# Nanobody design against 2-C-methyl-D-erythritol 2,4-cyclodiphosphate synthase

The target is bacterial 2-C-methyl-D-erythritol 2,4-cyclodiphosphate synthase.

Target sequence: MKDIRTGLGYDLHRLEAGRPFILGGIHIPADFGPVGYSDGDALIHAICDAMIGALSLGDIGQHFPDTDPEFKGINSMILLEKTMNLVRKHGYSINNIDSTVILESPRISPYMDPIKESLAGVLGIPADRISVKATTNERVDATGEGRAIAVYTSILLIK

Starting nanobody, numbered sequentially along the chain: QVQLQESGGGLEQPGGSLRLSCATSGVIFSSYDMGWYRQAPGKQRELVATFFITRITAYADFVEGRFTISRDNAKNTVYLQMNGLRPEDTAVYYCHATNNPRYVEDLKDYWGQGTQVTVSS

Computed backbone of the complex, before any changes:
């Protein structure tokens, strides 16, 4: 019988004018982007958070603290690689990932396949094991007002 | 130091074709995602097509298979073949290039000056 673990990740970033918009390792041109100590990639952060949570090793902030200069401005694909190494070190592999991105603007649907391929390359799994969905928040709260991006991620690890 | 120069725009009739070119200098062409965006008067700039360094392409829904992005690495040039032109395709078309560096402070994001495409109604 295989050892199976679920993980749940969540991340939210404010959006500010003049910052680059980076999601799933893809630079999407926009007049604004997420605020963060790293590059602000909320999708990757939620995935890392889910992976760390599935291992019962805490959360992303404990592993990549905003007090460490190595992580200042870092490309979050590097954080994803480090987190995948942690998953492998504990003897697990990824069965599948399911993420929901809550965002009013910009439109990200044309970037979904490139995003999945970007993530798949780092995680070493087929792109069809990665689901990324987008929705608005119906103009409710900070995300619905276009002032934030939020991501929920569910992951299944197997051993 | 990076320069992007669009060409090939012009006036065309509905159903016609145009081929846009974007000549690049000062980049290692294979290290950049290259794309086309457009902006009509009074509208926000929007994606038309992107050619990623992984060779994956992305197209906006409105393209509906009518446009094809391609690149010629030997000439450091990106193309947009536009077929089946419609009046709503009227816009300034911009070439775009971006890298994927280890740190955000090294992110490069370049835009051309744009080339006008006008499709008569």
């Amino acid at each position: 019988m295989k050892d199976i673990r679920t993980g749940l990740g969540y991340d939210l970033h404010r959006l500010e004018a003049g910052r680059p918009f980076i999601l799933g390792g893809i630079h999407i041109p926009a007049d604004f982007g997420p605020v963060g100590y790293s590059d602000g990639d909320a999708l990757i952060h939620a995935i890392c958070d889910a992976m760390i949570g599935a291992l019962s090793l805490g959360d992303i902030g404990q592993h990549f603290p905003d007090t460490d200069p190595e992580f200042k401005g870092i490309n979050s694909m590097i954080l994803l690689e480090k987190t995948m190494n942690l998953v492998r070190k504990h003897g697990y592999s990824i069965n599948n990932i399911d993420s929901t991105v809550i965002l009013e603007s910009p439109r990200i649907s044309p970037y979904m396949d490139p995003i999945k391929e970007s993530l798949a390359g780092v995680l070493g799994i087929p792109a069809d094991r990665i689901s990324v969905k987008a929705t608005t928040n119906e103009r409710v709260d900070a995300t619905g007002e276009g002032r934030a991006i939020a991501v929920y991620t569910s992951i299944l690890l197997i051993k | 130091q990076v320069q992007l120069q669009e060409s090939g725009g012009g006036l065309e009739q509905p159903g016609g074709s145009l081929r846009l070119s974007c000549a690049t200098s000062g980049v290692i062409f294979s290290s950049y995602d290259m794309g086309w965006y457009r902006q009509a008067p009074g509208k926000q700039r929007e994606l038309v097509a992107t050619f990623f360094i992984t060779r994956i392409t992305a197209y906006a829904d409105f393209v509906e298979g009518r446009f094809t992005i391609s690149r010629d690495n030997a000439k450091n040039t990106v193309y947009l073949q536009m077929n089946g032109l419609r009046p709503e395709d009227t816009a300034v078309y911009y070439c775009h290039a971006t890298n994927n560096p280890r740190y955000v402070e090294d992110l490069k994001d370049y835009w051309g000056q744009g080339t006008q495409v006008t499709v008569s109604s």

All structures and outcomes here are computed predictions rather than measurements, and real binding may differ.

## 1. N100L

The replacement N100L, in the binder's CDR3, is predicted to improve binding. Asn100 makes a hydrogen bond to target Asn75. Leucine still bonds to that residue through its backbone, and it also settles against target Ile22, Gly25 and Asn75. A salt bridge between binder Arg102 and target Glu70 is lost, but covering this largely nonpolar patch with a hydrophobic side chain seems to outweigh that. Leu100 enters the working design.

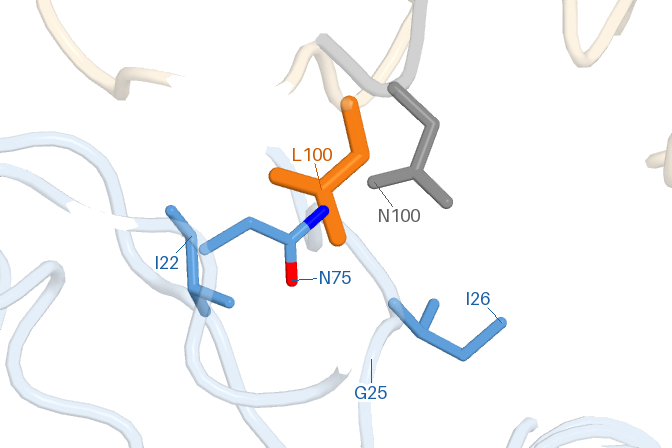
N100L beside target Ile22, Gly25, Ile26 and Asn75, with the old side chain in gray, the new one in orange and target residues in blue. The close-ups each come from a single predicted structure, whose polar contacts are dashed; the text follows the consensus of the predictions, so the two can differ.

## 2. F52L+P101K

With F52L in CDR2 and P101K in CDR3, computed binding goes down sharply. In the working design, Phe52 rests against target Ile26, Tyr111 and Pro114, while the backbone of binder Pro101 hydrogen-bonds to target Asn75. The variant cannot be placed reliably on the target, so it has no contacts to compare. Losing the aromatic ring, the rigid proline or both could be responsible, and neither replacement is kept.

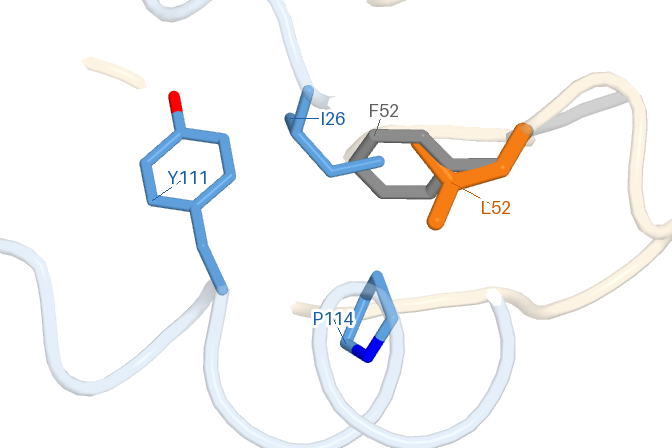
F52L near target Ile26, Tyr111 and Pro114, with the variant laid onto the earlier design's pose.

## 3. Y103A

Y103A, in CDR3, underperforms the working design in silico. Binder Tyr103 lies against target Ile74 and hydrogen-bonds to the backbone of target Glu70. Alanine reaches neither and only grazes target Gly73. A methyl group is probably too short to cover this target loop, and Tyr103 stays.

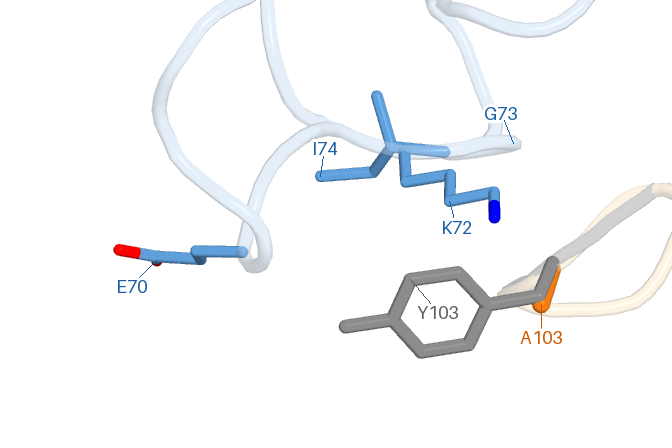
Y103A with target Glu70, Lys72, Gly73 and Ile74.

## 4. T98S+L107F

Predicted binding is stronger with the CDR3 pair T98S+L107F. Both positions keep their partners: Ser98, like threonine, touches and hydrogen-bonds to target His27, and Phe107, like leucine, sits against target Pro20 and His27.

The contacts shift nearby. Binder Leu100 gives up its contact and backbone bond with target Asn75 and meets target Ile26 and His27. Binder Tyr103 loses its bond to target Glu70 and gains contact with target Gly73. A flat aromatic side chain may suit the proline and histidine rings better than leucine does, although this step alone cannot divide the credit. Both replacements are carried forward.

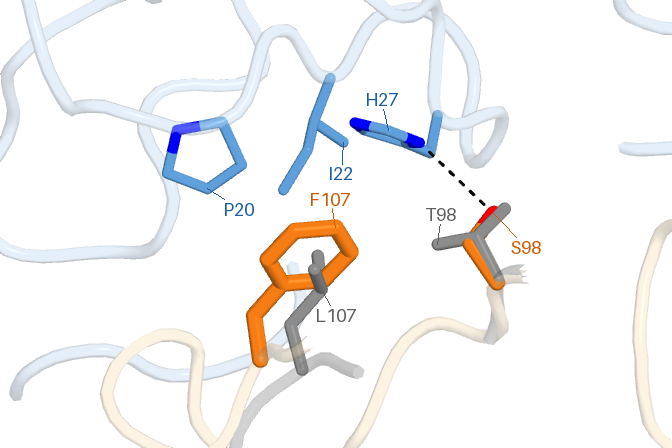
T98S+L107F with target Pro20, Ile22 and His27.

## 5. V104I

V104I, also in CDR3, leaves computed binding essentially unchanged. Binder Val104 contacts target Pro20, Asp39 and Gly73, and its backbone hydrogen-bonds to that of Gly73. Isoleucine preserves all of this and extends to target Ile22. The site apparently has room for the extra carbon but gains little from it, so the working design keeps valine.

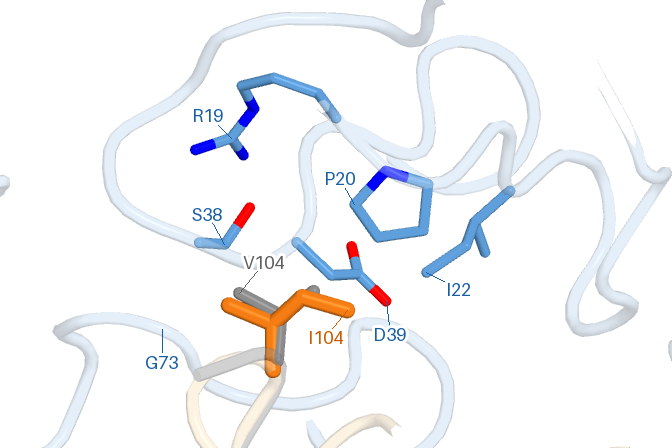
V104I among target Arg19, Pro20, Ile22, Ser38, Asp39 and Gly73.

## 6. F107L

F107L restores the original leucine in CDR3 and is predicted to impair binding. Phe107 spans target Pro20 and His27, whereas leucine now reaches only His27. Binder Val104 also parts from target Pro20, and binder Ile56 from target Asp113, although the bond from binder Tyr103 to the backbone of target Glu70 returns.

Because binder Ser98 is still present, this step isolates position 107 and shows that phenylalanine is preferred in this setting, probably because it covers more of the target loop. Phe107 is retained.

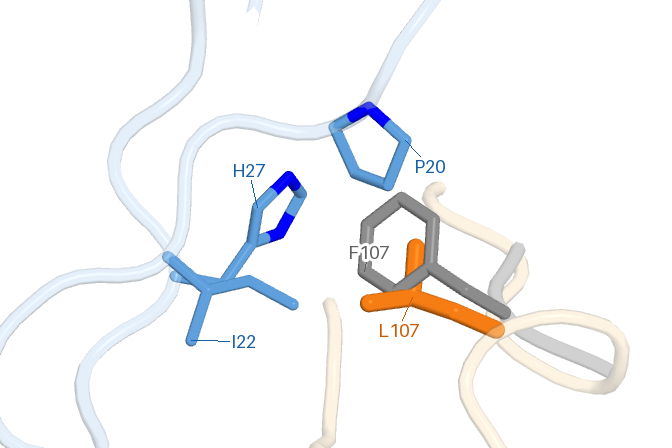
F107L with target Pro20, Ile22 and His27.

## 7. A58M

Computed binding goes down with A58M in CDR2. Binder Ala58 only skims target Pro110 and Pro114, while methionine makes full contact with both and with target Tyr111. At the same time, the binder's framework loses contacts: Tyr37 no longer hydrogen-bonds to target Tyr111, and Leu47 comes away from target Pro110 and Tyr111. The longer side chain seems to crowd out neighbors that already serve this helix well. The working design keeps Ala58.

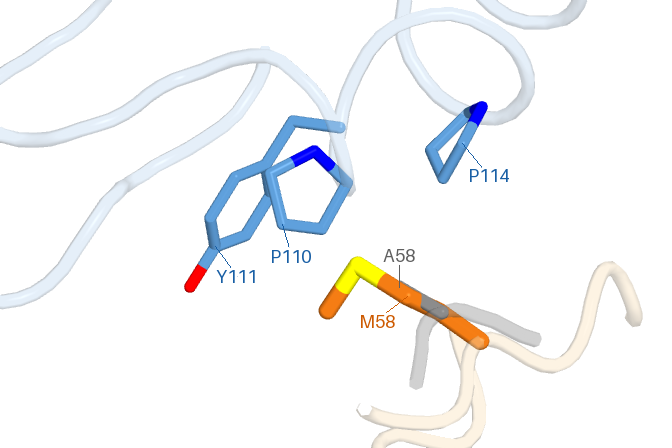
A58M with target Pro110, Tyr111 and Pro114.

## 8. F52L

Made on its own, the CDR2 replacement F52L gives weaker predicted binding. Leucine still meets target Ile26 and Pro114 but loses phenylalanine's contact with target Tyr111. Binder Ala58 gains contact with target Pro114, while binder Ile56 leaves target Asp113 and Pro114, and the salt bridge from binder Asp61 to target Arg107 breaks.

The ring may help seat this whole face of the nanobody, and Phe52 stays. The drop is smaller than in step 2, which hints that P101K added to that loss, though the working design has changed since then.

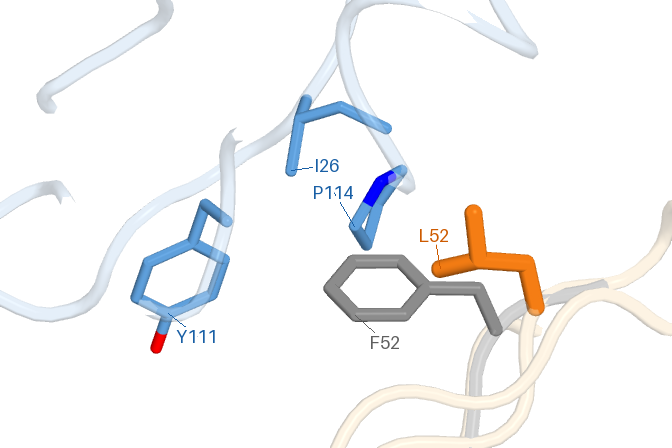
F52L with target Ile26, Tyr111 and Pro114.

## 9. R102T+D109W

The CDR3 pair R102T+D109W underperforms by a wide margin in silico. Thr102 keeps arginine's main-chain hydrogen bond with target Asn75 but no longer reaches target Ile78. Trp109 keeps aspartate's contact with target His27 and adds target Pro20.

Around them, binder Phe107 gains target Ile22 and Asp39, while binder Ile56, Leu100 and Tyr103 lose target Asp113, Gly25 and Gly73, respectively. Threonine may be too short, or the bulky tryptophan may displace the loop; the two effects cannot be separated here. Both replacements are dropped.

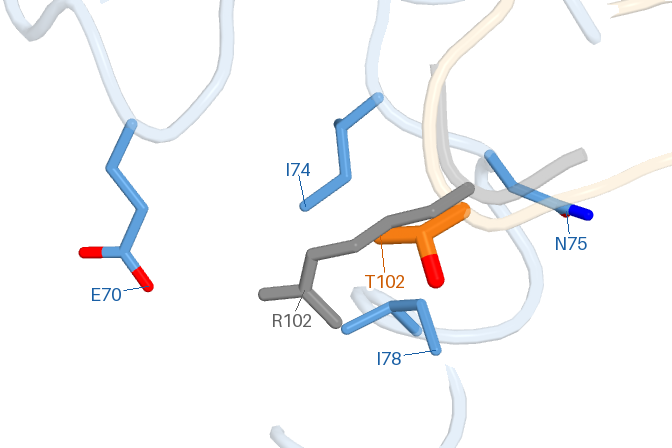
R102T with target Glu70, Ile74, Asn75 and Ile78.

## 10. P101G

With P101G in CDR3, predicted binding is much weaker. Glycine makes the same backbone hydrogen bond to target Asn75 as proline, and the only contact lost is between binder Leu100 and target Gly25. The contacts do not explain so large a drop. Since proline restricts the backbone and glycine frees it, a plausible reading is that Pro101 holds CDR3 in a shape that fits the target. Proline remains in the working design.

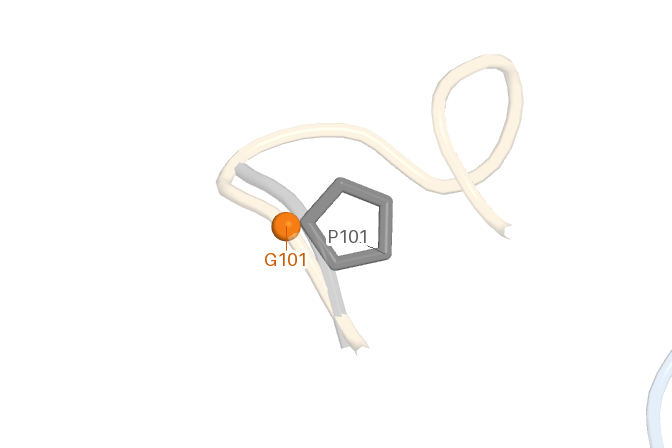
P101G, with no target residue close enough to be drawn.

## 11. P101L

P101L, at the same CDR3 position, is predicted to impair binding severely. Where the proline version bonds through its backbone to target Asn75, the leucine variant finds no dependable position on the target at all. Neither a small flexible residue nor a larger hydrophobic one stands in for proline, which suggests that its backbone geometry is what matters. Pro101 is kept.

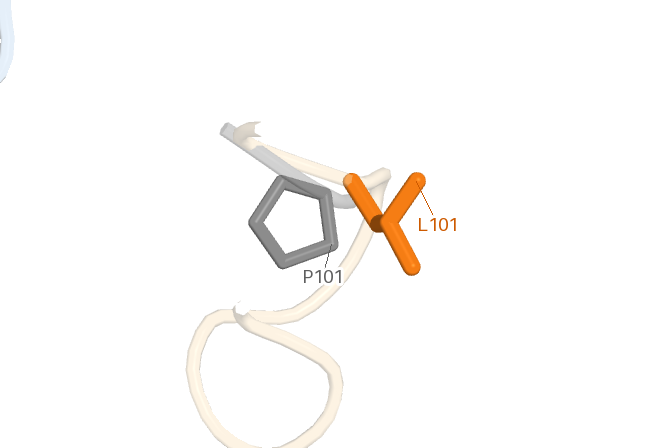
P101L, with no target residue near enough to appear.

## 12. S98G+D109E

S98G+D109E changes two CDR3 residues, and computed binding goes down. In the working design, Ser98 and Asp109 both lie against target His27, and the serine hydrogen-bonds to it. Gly98 has no lasting contact with the target, and the longer Glu109 only brushes target His27 and Pro29. Binder Ile56 also loses target Asp113. A looser fit around the histidine is a likely cause, but neither replacement can be singled out, and neither is adopted.

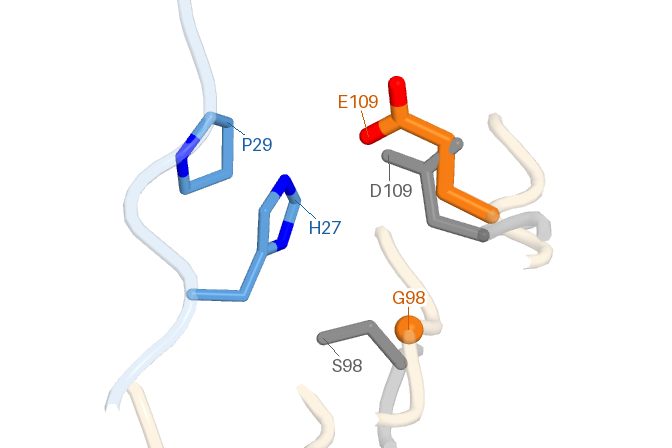
S98G+D109E with target His27 and Pro29.

## 13. F52G+R102W

Predicted binding is far weaker with F52G in CDR2 and R102W in CDR3. Glycine removes the ring that meets target Ile26, Tyr111 and Pro114, and tryptophan puts a rigid bulk where arginine lies along target Ile78. The resulting complex is too uncertain for its contacts to be read. Step 8 makes the loss of binder Phe52 a reasonable suspect, while the effect of tryptophan alone is unknown. The working design is unchanged.

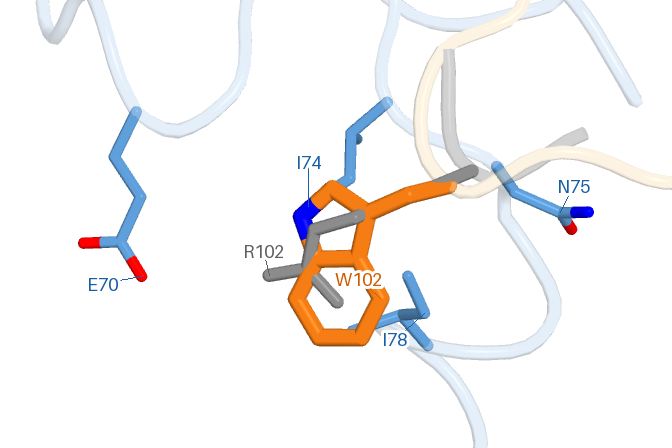
R102W with target Glu70, Ile74, Asn75 and Ile78.

## 14. I56A

I56A, in CDR2, outperforms the working design in silico. Binder Ile56 touches Asp113, Pro114 and Glu117 on a target helix. Alanine keeps the last two, and binder Ala58 gains contact with target Tyr111. A large hydrophobic side chain may be a poor match for the acidic residues here, and trimming it may let CDR2 sit more snugly on the helix. Ala56 joins the working design.

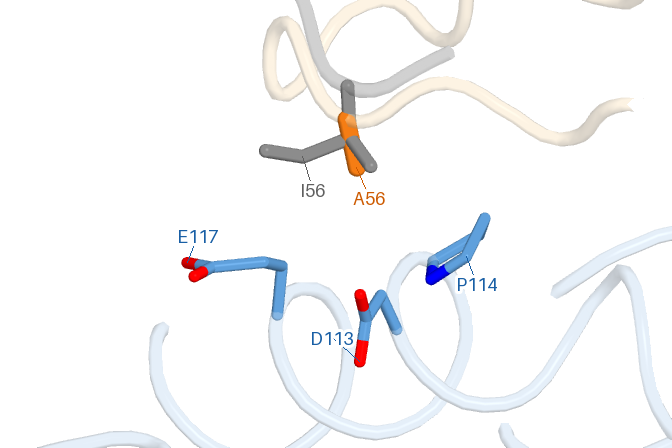
I56A with target Asp113, Pro114 and Glu117.

## 15. F52E

Computed binding falls steeply with F52E in CDR2. Phenylalanine fits against the largely nonpolar patch of target Ile26, Tyr111 and Pro114, whereas the glutamate variant yields no trustworthy arrangement of the complex. Losing the ring and bringing a charge to that surface are both likely to be costly. Phe52 is retained.

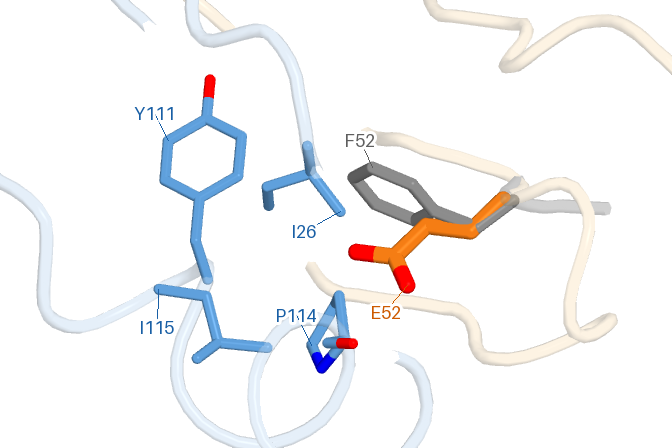
F52E near target Ile26, Tyr111, Pro114 and Ile115, with the variant laid onto the earlier design's pose.

## Final design

The best design overall is the one from step 14, carrying I56A+T98S+N100L+L107F. Its predicted binding is much stronger than that of the starting nanobody, and its interface is modelled with confidence.

Final sequence: QVQLQESGGGLEQPGGSLRLSCATSGVIFSSYDMGWYRQAPGKQRELVATFFITRATAYADFVEGRFTISRDNAKNTVYLQMNGLRPEDTAVYYCHASNLPRYVEDFKDYWGQGTQVTVSS

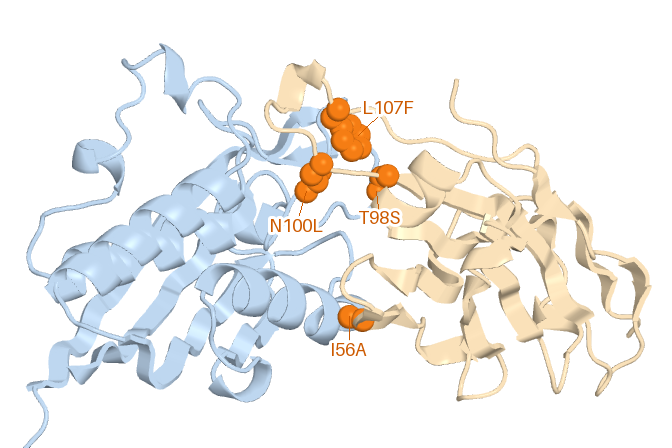
The whole final complex, with the target in pale blue, the binder in pale orange and the side chains that differ from the start as orange spheres.

## What this target wants from a binder

Along the target loop from Pro20 to Pro29, the predictions favor hydrophobic cover from CDR3: leucine at 100, phenylalanine at 107, and either valine or isoleucine at 104. Binder Ser98 supplies a hydrogen bond to target His27, with binder Asp109 alongside, while binder Tyr37, His96 and Trp111 surround target Pro29. Facing target Gly73 to Ile78, the favored binder has proline at 101, probably for loop shape, and a large side chain such as tyrosine at 103. Backbone hydrogen bonds from binder Pro101, Arg102 and Val104 tie down this stretch.

At the target helix around Tyr111 and Pro114, the predictions favor an aromatic ring at binder position 52 and small side chains at 56 and 58. This appears to leave room for the framework, where Tyr37 and Leu47 meet the helix and Asp61 pairs with target Arg107.

The predictions argue against replacing binder Pro101, making position 52 smaller or charged, trimming 103 or 107, and adding bulk at 58. R102T+D109W and S98G+D109E are disfavored as pairs. Extra contacts alone are a poor guide on this target, since a larger side chain can change little or cost its neighbors their own contacts.